# Fitting a two-helix minibinder to phosphoribosyltransferase

Picture a phenylalanine on a loop, with both helices of a small binder converging on its ring. That residue belonged to our target, phosphoribosyltransferase, and it is a good landmark to keep in view. Every structure and binding effect here was computed rather than measured, and any could be mistaken.

Here is the target: MNWKIECDALFDPEWFTISQMIMEVSQPFREAHGVPRGGVKLGNLLKQYGTKKEEDPICIIDDVLTTGGSMIEYAETEFENENVIGWVVFARTQLPQWVDALFRMPYIDEEGRIVKMIGINS

And here is the 69-residue starting binder: HKTFLEYMEKIYLELLKEFKEEVEELIPGGDPDTRKEIKELWKDFKETFGADFKKFKKNFKRLWDKRAQ

Computed backbone of the complex, before any changes:
């Protein structure tokens, strides 16, 4: 499967619409922070919706989850000991437990034999 | 050159085609019970993936239209 999503090709009205899709379903978050570089534009759009309440989690944002490593590393280095949630627009692999996606794509498991929907086995 | 939803429709259809082809490669060598199970898994996958894509499109379109007001 050799397709790629070029989130850099999206225009500002499309990014605004995506931010509103997240806000319709997301739990409250204290602050929004985008993972450099793909998450920064969406993270900046979501900052205005932070509750600033200490009981609410930090929201970590990326545009596409391919391995999840960047989001996990960002959470561990910047927000160690914080309660976190995550948002991505598109997920291409299994989501970390604390991350949601607007659209989950199918993937082939590591053995290369079974098509799985991201998030189906949880 | 194309709208975001038209782009997403193309990606959805390409993914569906690729995964259908992979499932079809599994069928010829199995016993009857295995083939039936594989066909049921494909049916369930197609319904779930189709529903997820339909939900994404509907929600994006609705909020896109609302943005213009």

Our landmark was target F103. Mutations were always on the binder, and each candidate was compared with its parent, the best design up to that point.

## Y7->E and T48->E

With Y7->E and T48->E in place, predicted binding fell. On the binder's first helix, Y7 had hydrogen-bonded to the backbone of target K4; glutamate found no lasting partner. On the second helix, position 48 traded packing against target M117 for a salt bridge with K116. That charge pair apparently could not cover the losses.

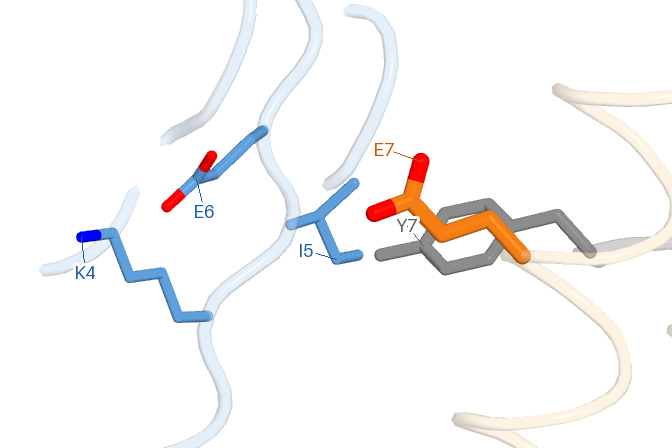
Y7->E near target K4, I5 and E6, with the old side chain gray, the new one orange and target residues blue. Here and below, any dashes link polar atoms that lie close in one sampled model; a bond that most other predictions lack is treated as absent in the text.

## F49->L and R67->M

Benchmarked against the parent, the F49->L and R67->M candidate ranked lower for predicted binding. F49, in the second helix, had spanned target F103 and P106, while the smaller leucine reached only P106. Near the helix's end, methionine kept target F16 but exchanged P13 for Q20. The binder shifted, and the missing ring was a plausible cost.

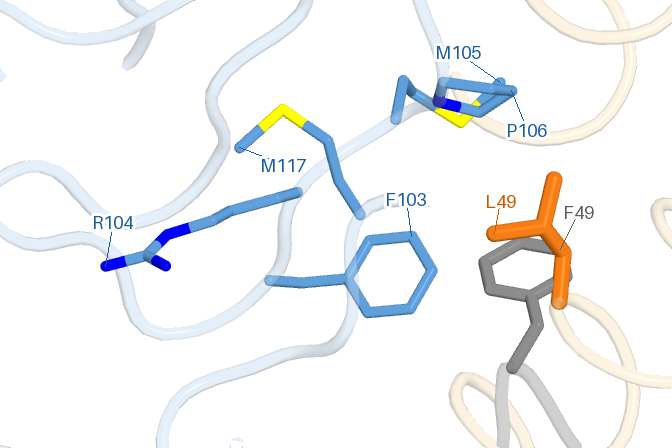
F49->L beside target F103, R104, M105, P106 and M117.

## F45->G and W64->E

So here was the deal with F45->G and W64->E: the model had this candidate binding worse. Glycine, which has no side chain and tends to destabilize helices, gave up target M117 and only grazed P106. Glutamate lost the tryptophan's hold on target P13, E14 and T17, perhaps repelled by E14.

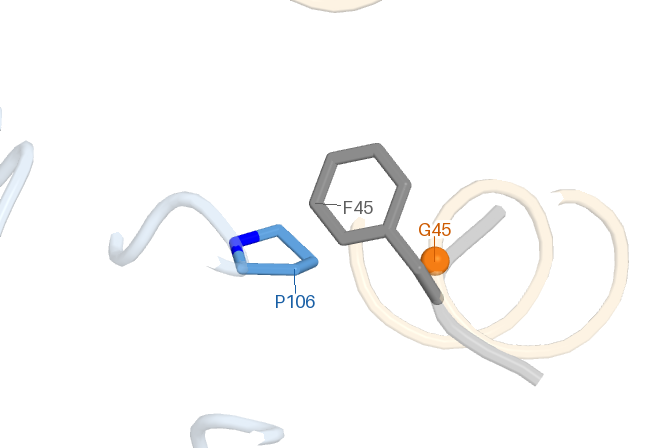
F45->G near target P106, with the old binder overlaid on the new pose.

## F45->W and D52->P

Once F45->W and D52->P were introduced, the predicted interaction persisted about unaltered. The larger ring made no stable contact, while proline, usually awkward within a helix, settled against target I118. The binder repositioned, bringing its Y12 onto target F103 and M105, which may have compensated. The parent stayed.

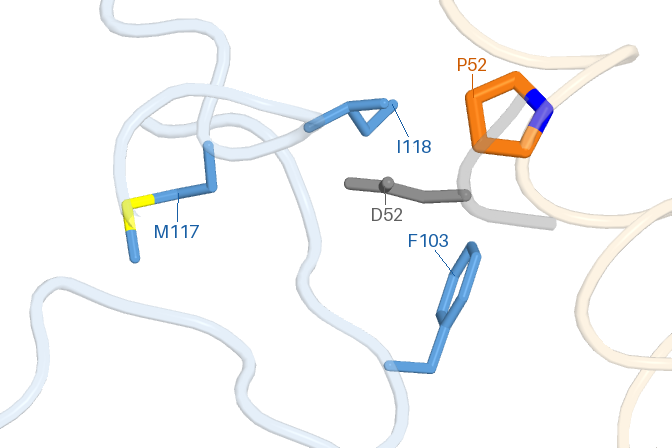
D52->P beside target F103, M117 and I118.

## D52->G and F60->H

Bottom line on D52->G and F60->H: far poorer predicted binding. Position 52 only brushed target F103, before and after. F60 had lain against E14, T17 and M21 of a target helix; histidine hydrogen-bonded to T17 and reached P13, but lost M21. A more polar ring and a glycine-loosened helix could each have hurt.

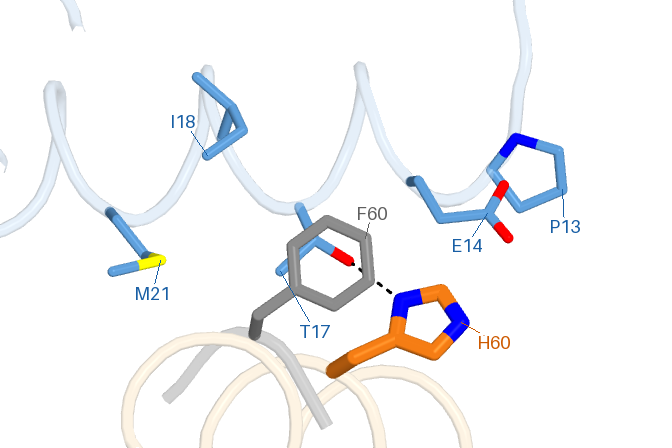
F60->H beside target P13, E14, T17, I18 and M21.

## L63->E and W64->N

A note on L63->E and W64->N: they sharply weakened predicted affinity. L63 had rested on target Q20, M21 and E24, with W64 covering the neighboring stretch. The candidate could not be placed reliably, so I can only infer that stripping nonpolar surface, and adding an acid near target E24, suited this helix badly.

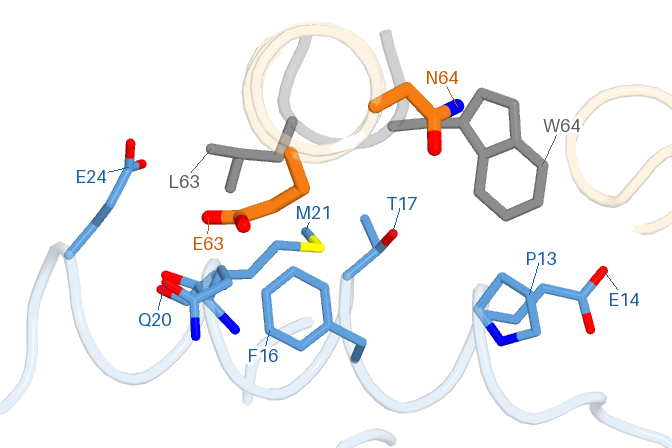
L63->E and W64->N overlaid on the parent's pose, near target P13, E14, F16, T17, Q20, M21 and E24.

## F19->L and F56->Y

With F19->L and F56->Y in place, modelled binding dropped. In the first helix, position 19 kept target P106 but lost M1 and V115. Tyrosine at 56 retained target M21, L102 and F103 but lost F90. Its hydroxyl may have been unwelcome in such greasy surroundings.

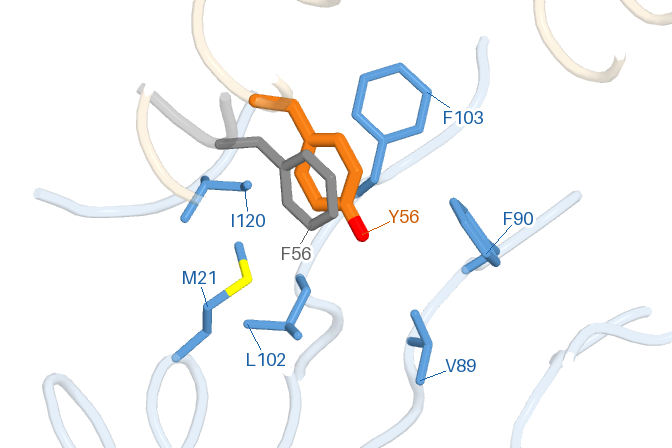
F56->Y among target M21, V89, F90, L102, F103 and I120.

## F4->L and I11->Y

Set against the parent, F4->L with I11->Y ranked lower for computed binding. Leucine kept target L10 and F90, added I18 and hydrogen-bonded to E14 through the backbone. Tyrosine kept target W3 and added M105. These local gains did not explain the decline, though the binder also moved and its F19 left target P106.

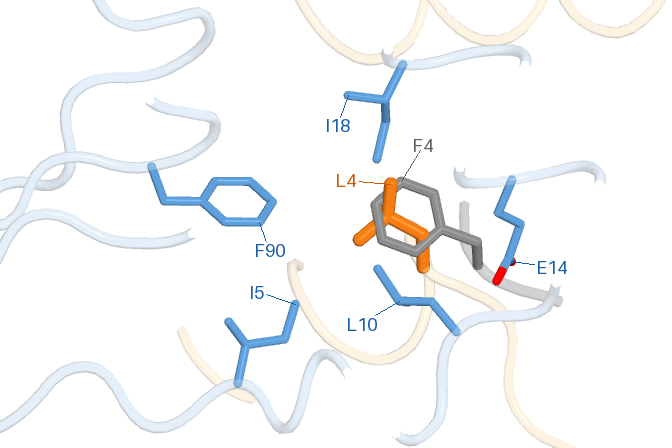
F4->L beside target I5, L10, E14, I18 and F90.

## F19->Q and F45->W

Here was the story with F19->Q and F45->W: predicted binding was worse. Glutamine replaced nonpolar packing with hydrogen bonds to the backbone of target R92 and P106, and tryptophan held only P106. Since F45->W had appeared in a neutral pair, losing the ring at 19 was the likelier culprit, although the pose changed too.

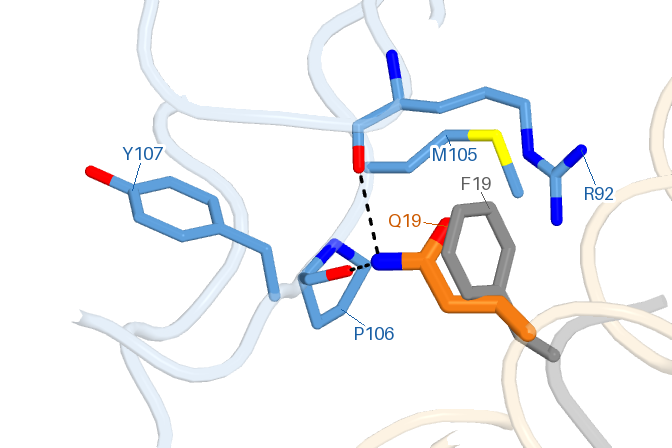
F19->Q near target R92, M105, P106 and Y107, with the old binder overlaid on the new pose.

## D52->E and W64->Y

Once D52->E and W64->Y went in, the modelled interaction held roughly steady, and the parent remained. The longer acid reached target F103, and tyrosine covered P13, E14 and T17 just as tryptophan had. Another aromatic ring seemed an adequate stand-in here.

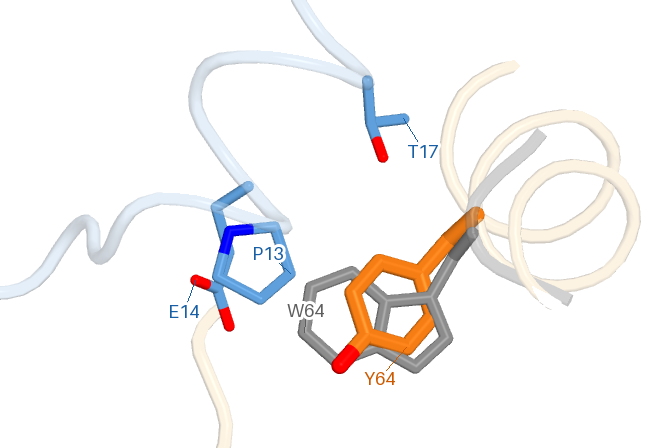
W64->Y against target P13, E14 and T17.

## I11->L and F56->L

Bottom line on I11->L and F56->L: improved predicted binding. L11 kept target W3 and gained F90, while L56 touched only F103, giving up M21, F90 and L102. The binder reseated, with its F4 reaching target I18 and V89. Less bulk may have allowed a better fit, but neither mutation was tested alone. Both were carried forward.

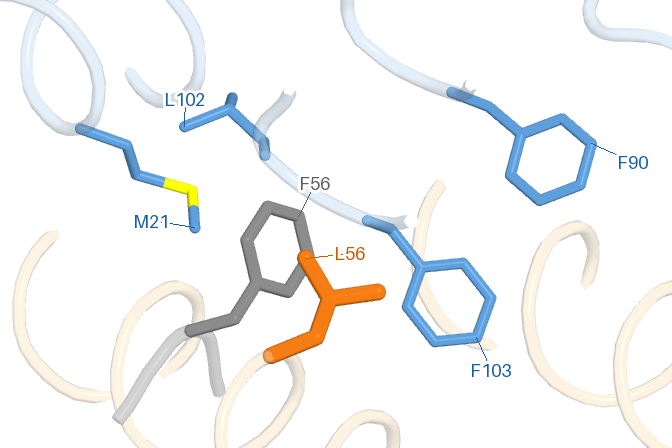
F56->L beside target M21, F90, L102 and F103.

## T3->Q and R67->L

As for T3->Q and R67->L, they greatly weakened predicted affinity. T3, in the binder's opening loop, had only skimmed target L10 and E14, while R67 had leaned on P13 and F16. No trustworthy pose emerged, and those modest contacts did not explain so large a loss.

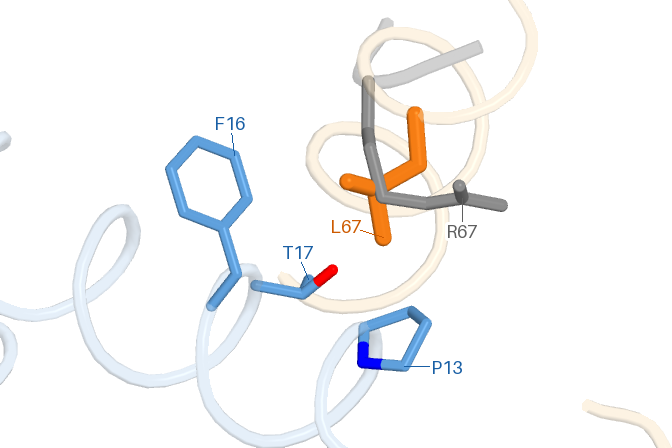
R67->L overlaid on the parent's pose, near target P13, F16 and T17.

## F45->I and A68->N

With F45->I and A68->N in place, predicted binding rose. Isoleucine lay against target K116, where the ring had contacted M105, P106 and I114. Position 68, in the tail, had no persistent contact either way. Binder Y12 gained target F90 and M105, so the benefit may have come from wider repacking. This became the parent.

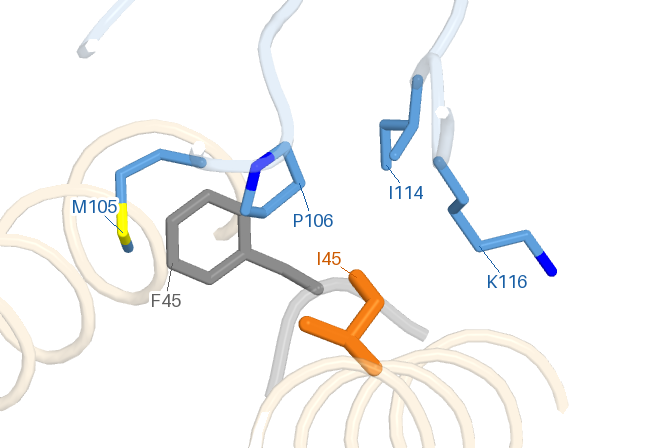
F45->I beside target M105, P106, I114 and K116.

## E18->R and L26->F

Measured against that parent in the model, E18->R with L26->F ranked far lower for binding. E18 had sat just within reach of target R92; arginine, bearing the same charge as that neighbor, made no lasting contact. At 26, phenylalanine lost target I108 and merely grazed G112. Repulsion and poor fit were both plausible.

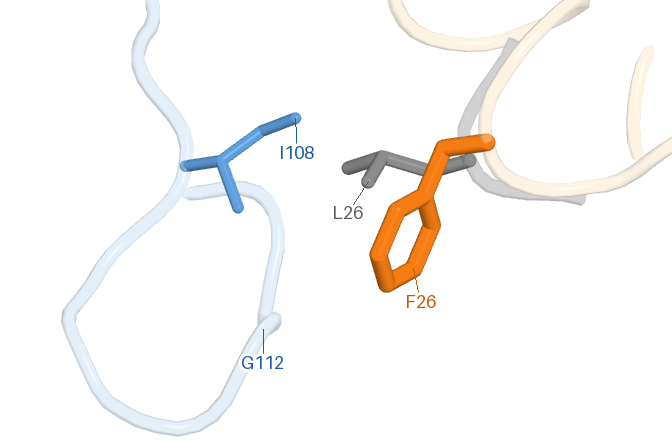
L26->F near target I108 and G112.

## K10->N and L26->S

The deal with K10->N and L26->S was that the candidate was expected to bind worse. Position 10 had no regular target partner before or after, and serine abandoned target I108. Both replacements for L26 had now lost that strand residue, suggesting leucine's size and shape suited it.

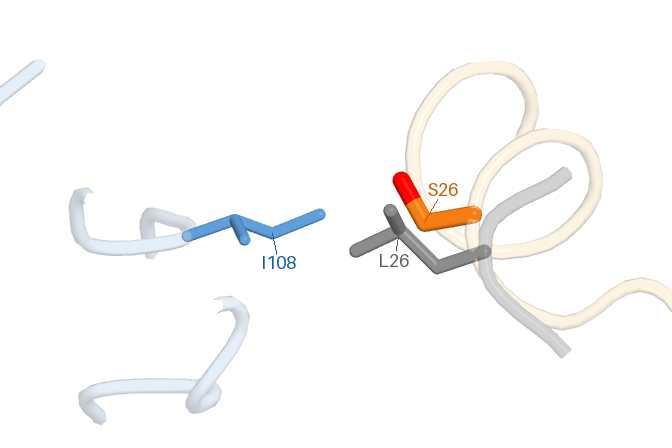
L26->S near target I108.

## M8->E and R62->N

Once M8->E and R62->N were introduced, the predicted interaction weakened drastically, leaving no dependable pose. M8 had nestled against target V89 and F90, a poor setting for a charge. R62 had formed a salt bridge with target E24, which neutral asparagine could not reproduce. Either loss might have mattered.

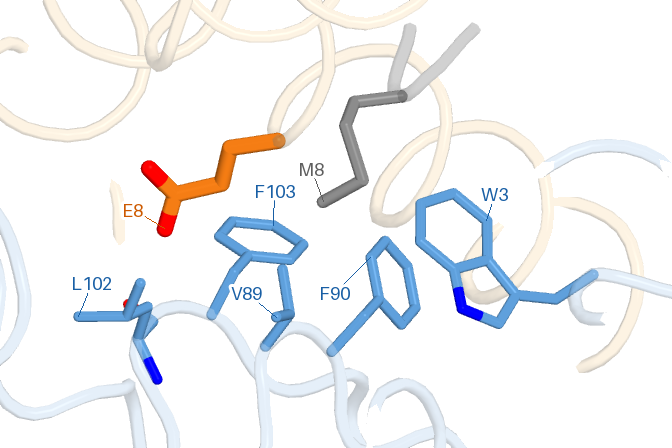
M8->E overlaid on the parent's pose, near target W3, V89, F90, L102 and F103.

## L15->S and F53->L

Bottom line on L15->S and F53->L: better computed binding. Serine kept target F90 and M105 and exchanged R92 for W3, while L53 stayed on F103. Binder M8 regained target F103, and binder E18 reached W3. Smaller side chains perhaps let the helices settle closer. Both mutations joined the parent.

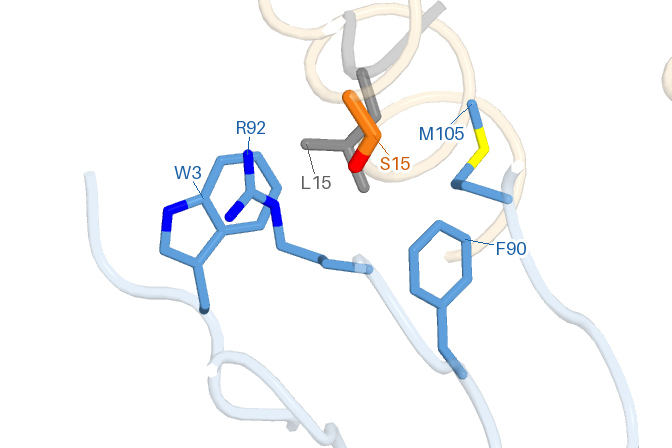
L15->S among target W3, F90, R92 and M105.

## Y12->F and T48->Q

A note on Y12->F and T48->Q: they reduced predicted affinity. Phenylalanine met target F103 and M105 just as tyrosine had. Glutamine, like threonine, only skirted target I118, and also brushed K116. The contacts offered no clear explanation.

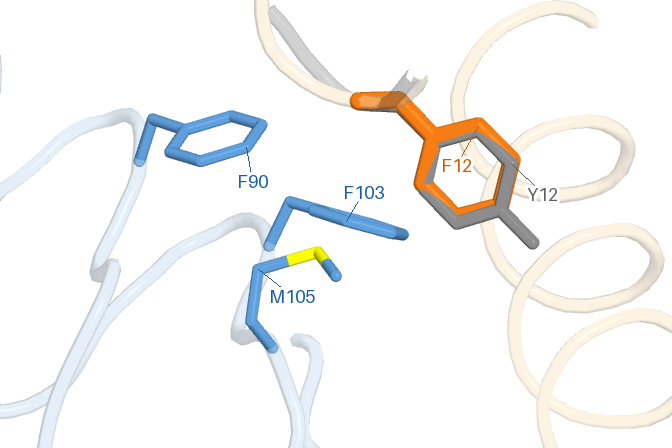
Y12->F beside target F90, F103 and M105.

## D52->E and R67->L

With D52->E and R67->L in place, predicted binding stayed about level, so neither was kept. Glutamate retained target F103 and I118 but lost the hydrogen bond to S122. Leucine kept target F16 and added T17 and Q20. Notice that R67->L had earlier accompanied a large loss, with a different partner mutation and parent.

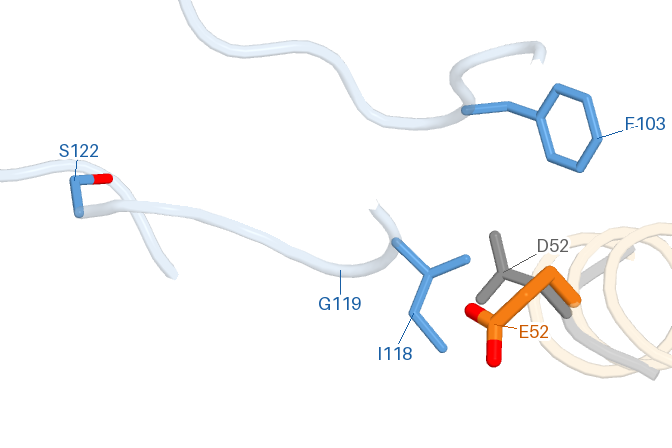
D52->E beside target F103, I118, G119 and S122.

## What this target wanted

The best design carried I11->L, L15->S, F45->I, F53->L, F56->L and A68->N. It ranked far above the start for predicted binding, with a confidently modelled interface.

Here is its sequence: HKTFLEYMEKLYLESLKEFKEEVEELIPGGDPDTRKEIKELWKDIKETFGADLKKLKKNFKRLWDKRNQ

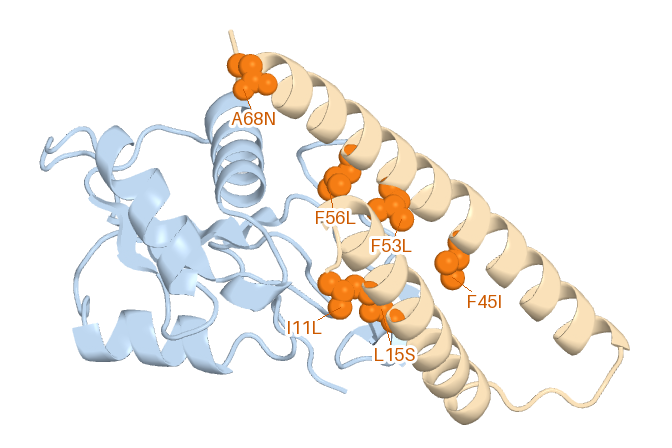
The final complex, with the target pale blue, the binder pale orange and side chains that differ from the start as orange spheres.

So, with the caution that mutations always came in pairs, what did the predictions favor? Around target F90 and F103, they favored a nonpolar core from binder M8, L11, Y12, F49, L53 and L56, with F4 alongside. Each improvement included a reduction in bulk: leucine at 56, isoleucine at 45, and leucine at 53 with serine at 15.

Elsewhere they favored keeping rings: binder F19 and F49 by target P106, and F60 and an aromatic at 64 along the target helix bearing T17. Leucines at 26 and 63 covered target I108 and M21, respectively. At the edges, binder E18, D44 and R62 formed salt bridges with target R92, K116 and E24.

The predictions argued against putting acids at binder positions 8, 63 or 64, glycine in the second helix, or a positive charge facing target R92. New hydrogen bonds or salt bridges were no guarantee of better predicted binding when nonpolar packing was given up alongside them.